# Antibody Fv designs against a Mycobacteriaceae polyketide cyclase

Target, polyketide cyclase: MSTSGSGDEITDEDLRQVVFGDLEVPSDAVVGEWVRTPHGILRDLTFSPIYEEPGVGTVELLGQQAQNGEIRYGVRINVNGDVSTELASLIRAAIADTVSNAESLNGESAP

Starting Fv, with VH and VL each numbered sequentially: VH: EVQLQESGTELVKPGASVKISCKASGYTFTSYDMHWVKQRPEQGLEWIGYIYPKSGRTKYNEKFKVKATLTADQSSSTAYMQLNSLTSEDSAVYFCKRSGYFDDYRDYWGQGTTLTVSS VL: DIELTQSPSSLSASLGGKVTITCKASQDVYKGLGWYQHKPGKGPRLLIHYANTLQPGIPSRFRGSGSGRDYSFSISNLEGGDIATYYCLQDFLLHTFGGGTKLEIK

Modelled complex:
């Protein structure tokens, strides 16, 4: 994934005005920095990859958290180069599992 | 289809309190902020505050922090705004509206609740 | 507390013409600014968010621009259905509406 853009970056002072420091996050998430987007001020939450092969790539769950604490989940896929059909089959399964997990997490509406 | 159904017109006396409701349907109530907006013909639109129903987190326009209290009932998919110590300045149309932060940025508005405060 | 200064407070224009409304914020709102149309007897309708992004179904003769503290909104090829009051709204730090601009078409 590309880094955050430049030019319209929020100053730290302005950022502190708009986000809470005490928002709940999943205990297994690595918490990214808050970034201004057309959809609002969001931060990435990253998790241990379901699939990881050095030199080949990763498949991982990704979360984005909004200022109100809402999290939406997606899939981050990084695969580099040509892979065998056997390895491609493993990657496909990892993608399917991660998509299913993300859909389940996004479908959860009440505690 | 997303719908926000507000309680009907209210006629109240000065000094009383009123609780206006906004019943949501057609979407996952807990996943979106519910906002409240005051409209007066000569004064225009004023934002009152929001509630995030999943957590109960609220934020208020400073002008309304004492006047208004926002709550939500997840089991009935209904947001509430209580207005206290009513005066004639509180006579207005009050809207609820749904907003979010992700792929669905479209606003959805209730039909408005007309509040009249008179002796 | 972010204040929005919306100008002008009223406008009169001809059918087929163009109008421009401005909105100046008391601090940077980082394109967290939208434009609403409000007609009597109806709820407000969001036309533009994030300074320049049209909502689905809104014709391209509505346009928004700006960054920082300074934002503009224009309507081209004015139609009778454009008679309304228009408001800017910042949503960067809480929410604030501008004072509104009443558009009349003669």
């Amino acid at each position: 994934m590309s880094t955050s853009g430049s030019g319209d970056e929020i100053t730290d002072e302005d950022l502190r005005q708009v986000v809470f420091g005490d928002l709940e996050v999943p205990s297994d998430a690595v918490v990214g920095e808050w970034v201004r987007t057309p959809h609002g001020i969001l931060r990435d939450l990253t998790f241990s990859p379901i699939y990881e092969e050095p030199g080949v790539g990763t498949v991982e769950l990704l979360g984005q958290q909004a200022q109100n604490g809402e999290i939406r989940y997606g899939v981050r896929i990084n695969v580099n180069g040509d892979v065998s059909t056997e390895l491609a089959s493993l990657i496909r399964a990892a993608i399917a599992d991660t998509v299913s997990n993300a859909e389940s997490l996004n479908g959860e509406s009440a505690p | 289809e997303v719908q926000l159904q507000e309680s009907g017109t209210e006629l109240v006396k000065p000094g009383a309190s009123v609780k206006i409701s906004c019943k949501a349907s057609g979407y996952t109530f807990t996943s979106y902020d519910m906002h409240w907006v005051k409209q007066r013909p000569e004064q225009g639109l004023e934002w009152i505050g929001y509630i995030y129903p999943k957590s109960g987190r609220t934020k208020y326009n400073e002008k309304f922090k004492v006047k208004a209290t926002l709550t939500a009932d997840q089991s009935s998919s209904t947001a509430y705004m209580q207005l206290n110590s009513l005066t004639s300045e509180d006579s207005a149309v009050y809207f609820c509206k749904r907003s979010g932060y992700f792929d669905d940025y479209r606003d959805y508005w209730g039909q408005g609740t007309t509040l009249t405060v008179s002796s | 507390d972010i204040e929005l200064t919306q100008s002008p407070s009223s406008l009169s224009a001809s059918l087929g013409g163009k109008v421009t409304i401005t909105c100046k914020a008391s601090q940077d709102v980082y394109k967290g600014l939208g434009w609403y149309q409000h007609k009597p007897g109806k709820g407000p309708r969001l036309l533009i968010h994030y300074a320049n992004t049209l909502q689905p179904g809104i014709p391209s003769r509505f346009r928004g621009s700006g960054s920082g503290r300074d934002y503009s909104f224009s309507i081209s090829n004015l139609e009778g259905g454009d008679i309304a009051t228009y408001y800017c709204l910042q949503d960067f730090l809480l929410h604030t509406f501008g004072g509104g601009t009443k558009l009349e078409i003669k």

All structures and binding changes here are computed predictions, not measurements.

## Glycine in place of VL Val29

The Gly29 variant is predicted to bind about as well as the starting template. Val29 in CDR-L1 only grazes target Arg36, while glycine hydrogen-bonds to it through the backbone. Neither this bond nor new VH salt bridges bring a net gain, and valine stays.

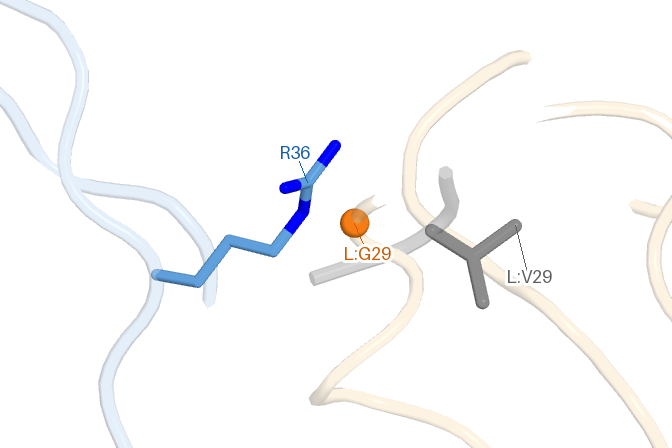
VL Val29 (gray, old binder overlaid on the new pose) and its replacement glycine (orange) beside target Arg36 (blue). Each close-up shows one of several predicted models, with close polar atoms joined by dashes; the text goes by what most predictions agree on, which may be fewer bonds.

## Glycine in place of VH Ser31, isoleucine of VH Tyr32, asparagine of VL Tyr30 and lysine of VL Tyr50

Predicted affinity is sharply reduced, and no reliable pose emerges. The original VH residues barely reach the target, but VL Tyr30 contacts target Ile10, Asp14 and Arg36, and VL Tyr50 lies against target Arg36, Thr37 and Pro38. Losing both rings may matter, though no single mutation can be blamed.

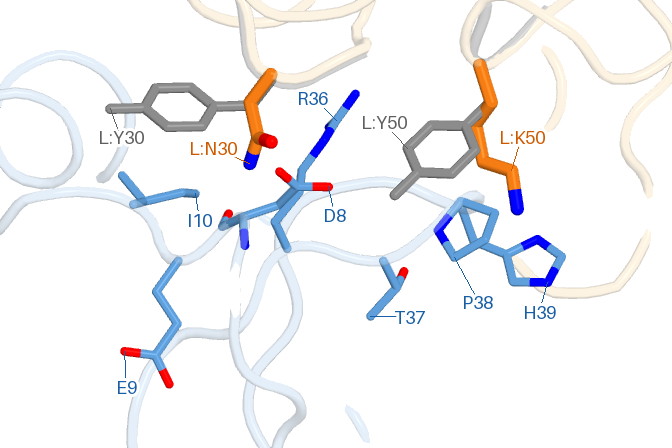
VL Asn30 and Lys50, overlaid on the earlier pose, near target Ile10 and Arg36 to His39.

## Asparagine in place of VH Ser31

Expected affinity stands level with the template's. Serine in CDR-H1 brushes target Glu70, and asparagine brushes Glu70 and Asn106. The position seems too peripheral for this polar swap to matter, and the template is unchanged.

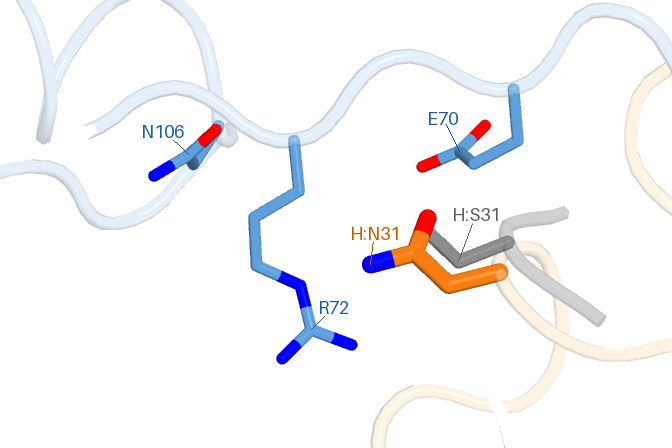
VH Asn31 with target Glu70, Arg72 and Asn106.

## Leucine in place of VL Tyr30

The Leu30 variant is predicted to bind about equally well and is not adopted. Tyrosine's packing on target Ile10 and hydrogen bond to Asp14 give way to packing on Arg36. The ring appears dispensable, although a new bond from VH Arg57 to the target Gln67 backbone may compensate.

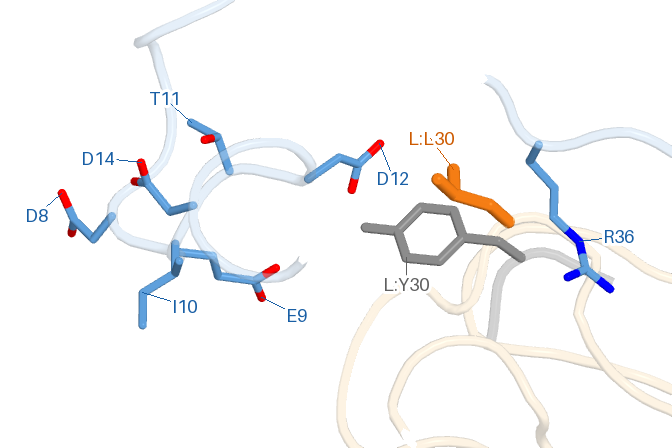
VL Leu30 with target Asp8 to Asp12, Asp14 and Arg36.

## Arginine in place of VL Gly32

Computed affinity falls steeply, leaving no dependable pose. Gly32 sits just within reach of target Arg36, so a long, positive side chain plausibly meets both crowding and repulsion.

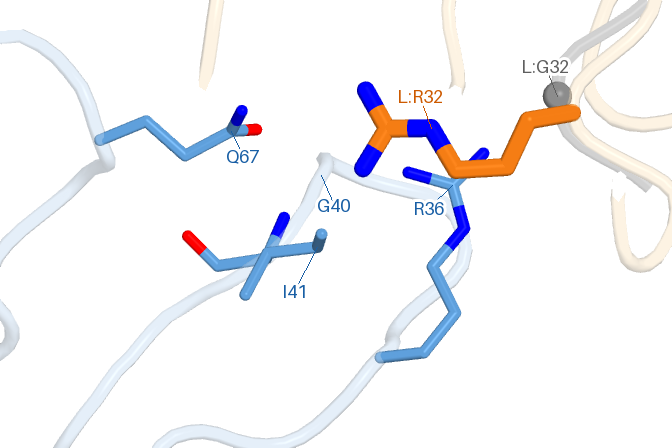
VL Arg32, overlaid on the earlier pose, near target Arg36, Gly40 and Ile41.

## Proline in place of VL Leu93

Predicted affinity rises above the template's, and this design becomes the template. Leucine in CDR-L3 packs against target Gln17 and Val18, whereas proline rests on Leu15 and Val19. Its compact ring may suit this hydrophobic helical surface while stiffening the loop.

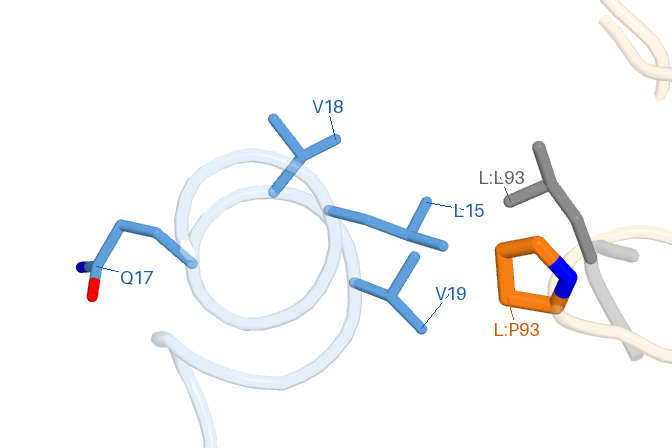
VL Pro93 with target Leu15, Gln17, Val18 and Val19.

## Arginine in place of VL Tyr30

The Arg30 variant is predicted to bind better and is carried forward. Like tyrosine, arginine packs on target Arg36, but it adds a salt bridge to Asp12 and a hydrogen bond to the Ile10 backbone. Positive charge plausibly suits this acidic stretch, offering something leucine cannot.

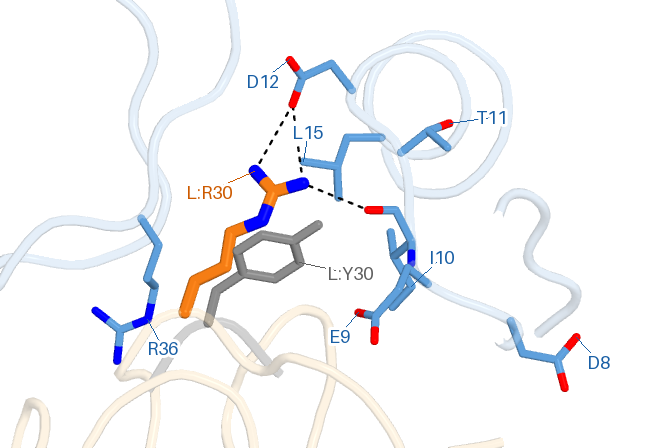
VL Arg30 with target Asp8 to Asp12, Leu15 and Arg36.

## Lysine in place of VH Tyr52

Modelled affinity is greatly reduced. Tyrosine in CDR-H2 lies against target Asn68 and Glu70, while lysine only skims Val19, Phe20 and Gln67. The pose shifts, and VH Asp33 loses target Asn68. The flat ring seems to provide support that a flexible chain does not.

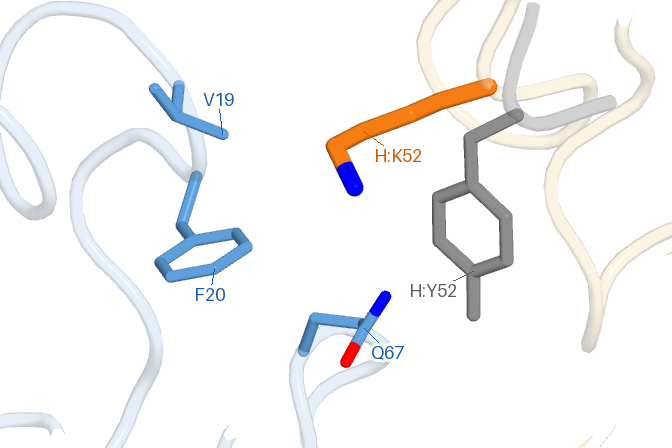
VH Lys52 near target Val19, Phe20 and Gln67, with the old binder overlaid.

## Asparagine in place of VH Ser31, proline of VH Tyr101, glutamine of VL Tyr50 and isoleucine of VL Leu94

Expected affinity stands above the template's, and all four mutations are kept. In a shifted pose, VH Pro101 packs on target Asn68 and Glu70, where tyrosine covered Ala66 to Asn68. VL Gln50 trades tyrosine's Thr37 and Pro38 packing for hydrogen bonds to target Arg36 and the Thr37 backbone. VL Ile94 reaches target Val19, where leucine had no lasting contact, and VH Lys54 gains a salt bridge to target Glu70.

VH Asn31 makes no stable contact and was neutral alone, but the credit cannot be assigned to any one mutation.

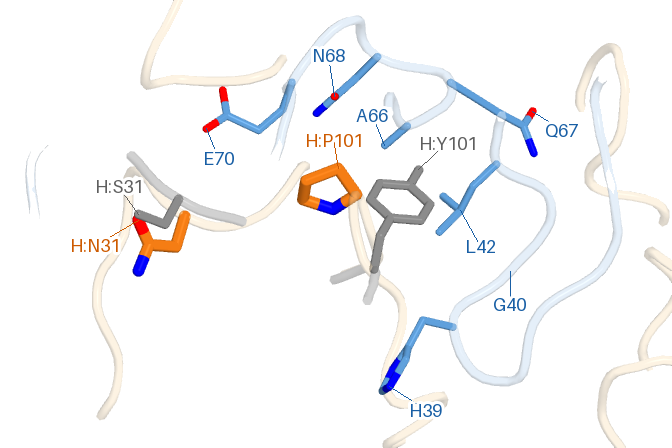
VH Pro101 and Asn31 with target residues including Ala66, Asn68 and Glu70.

## Isoleucine in place of VL Thr53

The Ile53 variant is expected to bind worse. Neither residue at this CDR-L2 position has a lasting target contact, so the effect is presumably indirect. Nearby VL Gln50 loses its hydrogen bond to target Arg36.

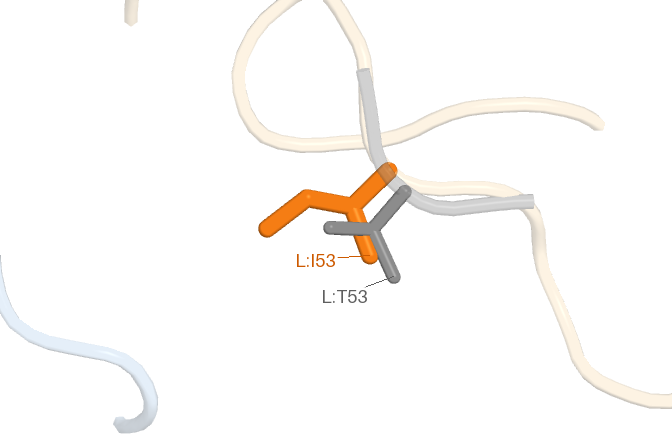
VL Ile53, with no target residue close enough to draw.

## Serine in place of VL Gly32

Predicted affinity is reduced. Glycine and serine both just graze target Ile41, so their contacts do not explain the drop. Given the arginine result, this position may need glycine's small size or backbone freedom.

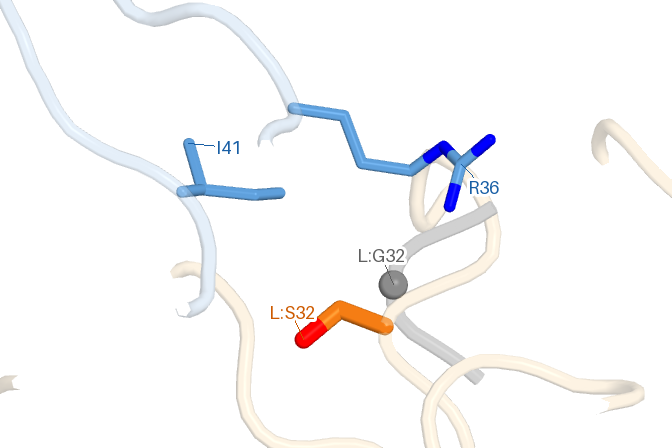
VL Ser32 with target Arg36 and Ile41.

## Isoleucine in place of VH Pro101

Computed affinity stands below the template's. Isoleucine keeps proline's contact with target Glu70 but loses Asn68. Proline may hold CDR-H3 in a shape that reaches both.

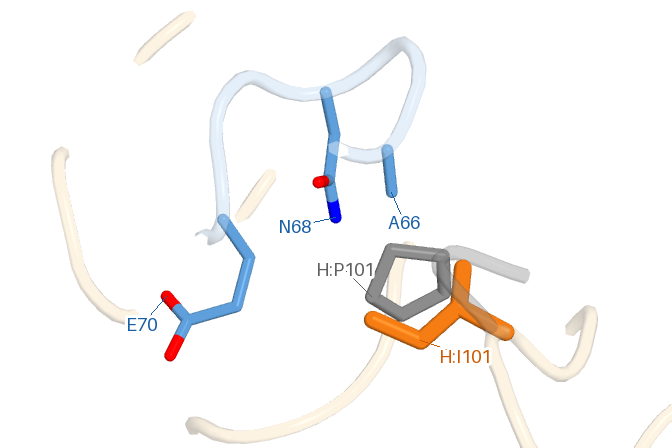
VH Ile101 with target Ala66, Asn68 and Glu70.

## Isoleucine in place of VH Phe102, tyrosine of VL Arg30, leucine of VL Phe92 and isoleucine of VL Pro93

This design is predicted to bind far worse and has no trustworthy pose. In the template, VH Phe102 spans target Leu42, Gln64, Ala66 and Glu70 to Arg72. VL Phe92 packs on target Arg16, Phe20, Trp34 and Ile41, and VL Pro93 on Leu15 and Phe20. VL Arg30 now bonds to the target Trp34 backbone, close to the like-charged Arg16. Removing two well-packed aromatic rings is a likely cause, though neither is isolated here.

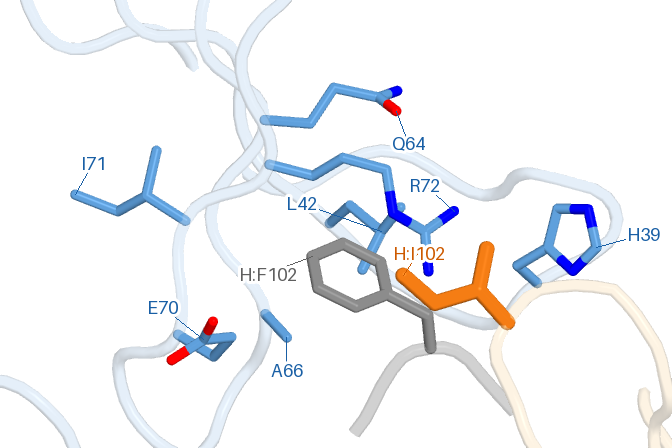
VH Ile102, overlaid on the earlier pose, near target Leu42, Gln64, Ala66 and Glu70 to Arg72.

## Lysine in place of VH Arg57, threonine of VL Val29, tyrosine of VL Gln50 and leucine of VL Phe92

Modelled affinity is much reduced, and the pose moves. VH Lys57 keeps only target Leu23, losing arginine's Asp22 salt bridge, Val19 backbone bond and Asn68 packing. VL Leu92 merely brushes the target where phenylalanine packed, and VL Tyr50 replaces glutamine's hydrogen bonds with packing. VL position 29 remains marginal. Several of these losses could contribute.

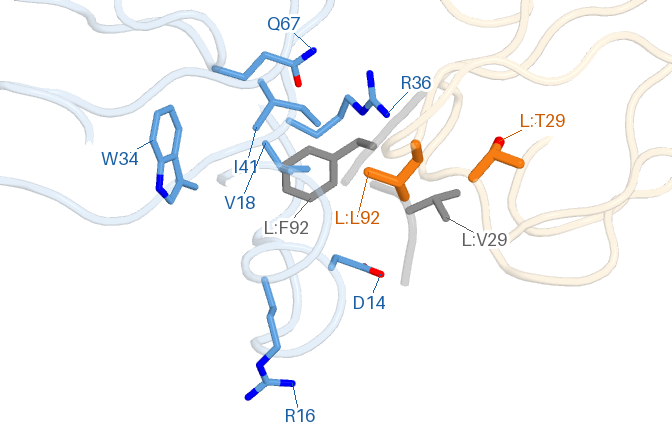
VL Leu92 and Thr29 with target residues including Val18, Trp34, Arg36 and Ile41.

## Aspartate in place of VH Phe102

Expected affinity stands far below the template's. Phenylalanine lies across the target strands from Gln64 to Arg72, whereas aspartate holds no lasting contact. The site seems to want a broad hydrophobic face, and a negative charge near target Glu70 may add a penalty.

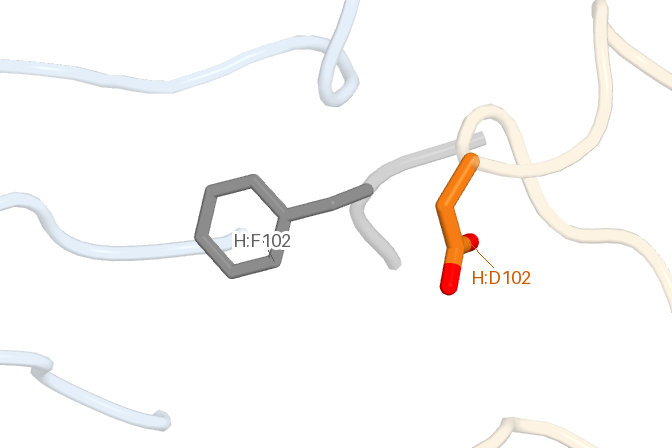
VH Asp102, with the old binder overlaid and no target residue close enough to draw.

## Tyrosine in place of VL Arg30, Gln50 and Pro93, and leucine of VL Ile94

This design is expected to bind much worse. Tyr30 gains extensive contacts around target Asp8 to Asp14, Tyr50 packs on Thr37 and Pro38, and Tyr93 on Val18 and Phe20. However, position 50 loses its hydrogen bonds and Leu94 loses target Val19. The pose shifts, breaking the bonds from VH Tyr52 and Lys54 to target Glu70. The new packing apparently cannot repay these losses.

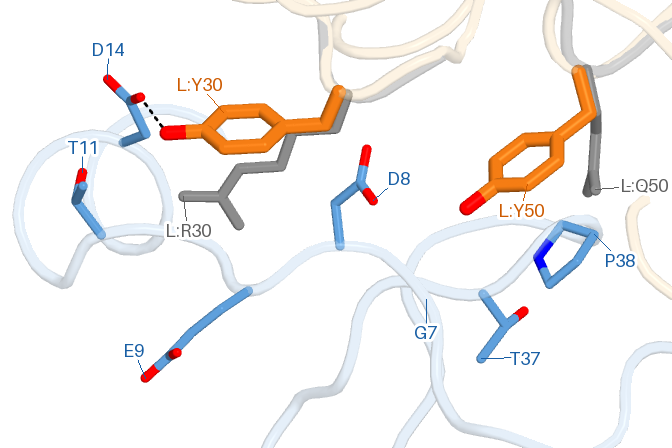
VL Tyr30 and Tyr50 near target Asp8, Asp14, Thr37 and Pro38, with the old binder overlaid.

## Lysine in place of VH Asp33

Predicted affinity drops sharply, with no credible pose. Aspartate in CDR-H1 both packs against and hydrogen-bonds to target Asn68. Lysine is longer and cannot accept a hydrogen bond through its side chain, so it likely disrupts this pairing.

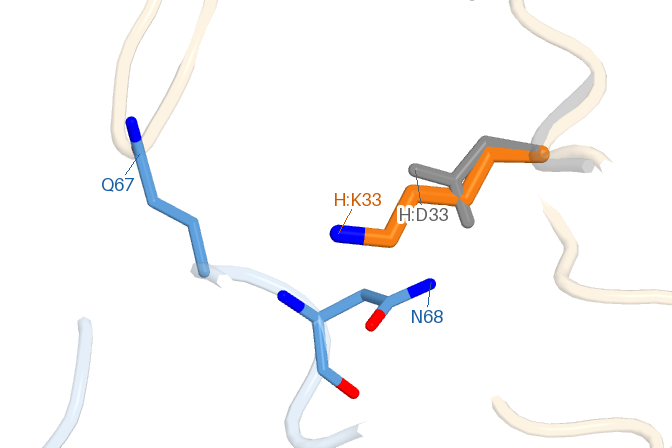
VH Lys33, overlaid on the earlier pose, near target Gln67 and Asn68.

## Glutamine in place of VH Lys54

Computed affinity stands far below the template's. Lysine packs on target Glu70 and forms a salt bridge with it, while neutral glutamine keeps no lasting contact. The charge appears important in this pose.

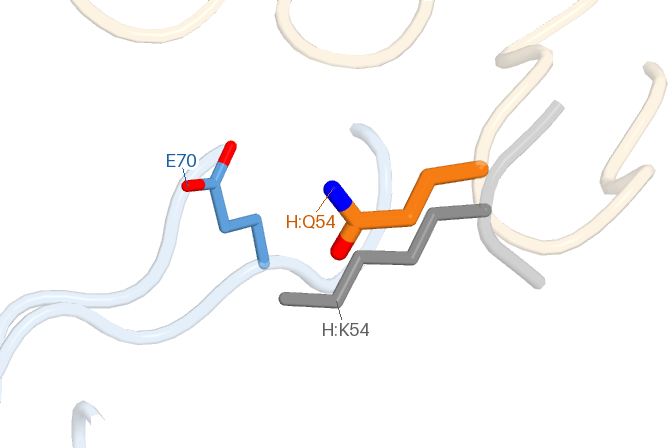
VH Gln54 with target Glu70.

## The final template

The best design carries VH Asn31 and Pro101 with VL Arg30, Gln50, Pro93 and Ile94. It is predicted to bind far better than the starting Fv, with moderate confidence in its interface.

Final sequence: VH: EVQLQESGTELVKPGASVKISCKASGYTFTNYDMHWVKQRPEQGLEWIGYIYPKSGRTKYNEKFKVKATLTADQSSSTAYMQLNSLTSEDSAVYFCKRSGPFDDYRDYWGQGTTLTVSS VL: DIELTQSPSSLSASLGGKVTITCKASQDVRKGLGWYQHKPGKGPRLLIHQANTLQPGIPSRFRGSGSGRDYSFSISNLEGGDIATYYCLQDFPIHTFGGGTKLEIK

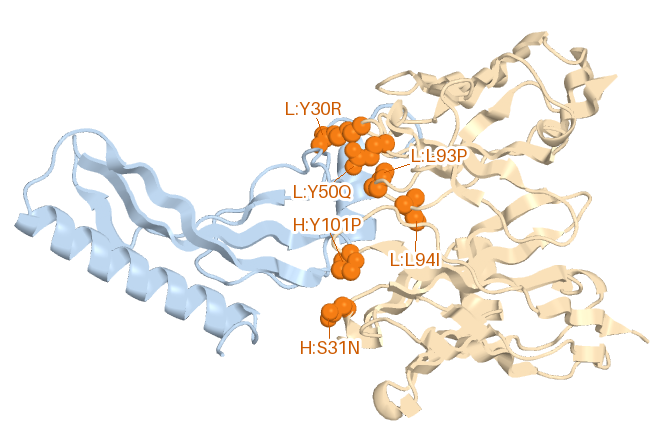
The final complex, with the target pale blue, the binder pale orange and the mutated side chains as orange spheres.

## What the target wants

The predictions favor a large aromatic at VH 102, lying across the target strands. Around target Asn68 and Glu70, they favor a short hydrogen-bond acceptor at VH 33, tyrosine at VH 52, a positive charge at VH 54 and proline at VH 101.

On the target's helical side, they favor compact hydrophobic packing from VL Pro93 and a long basic side chain at VL 30, whose partners vary with the pose. VL Phe92 and Ile94 on the hydrophobic patch, VL Gln50 at target Arg36 and VH Arg57 at target Asp22 also look useful, but are tested only in combinations.

The predictions disfavor larger residues at VL 32, isoleucine at VL 53, lysine at VH 33 or 52, aspartate at VH 102, and packing gained at the cost of the bonds to target Glu70.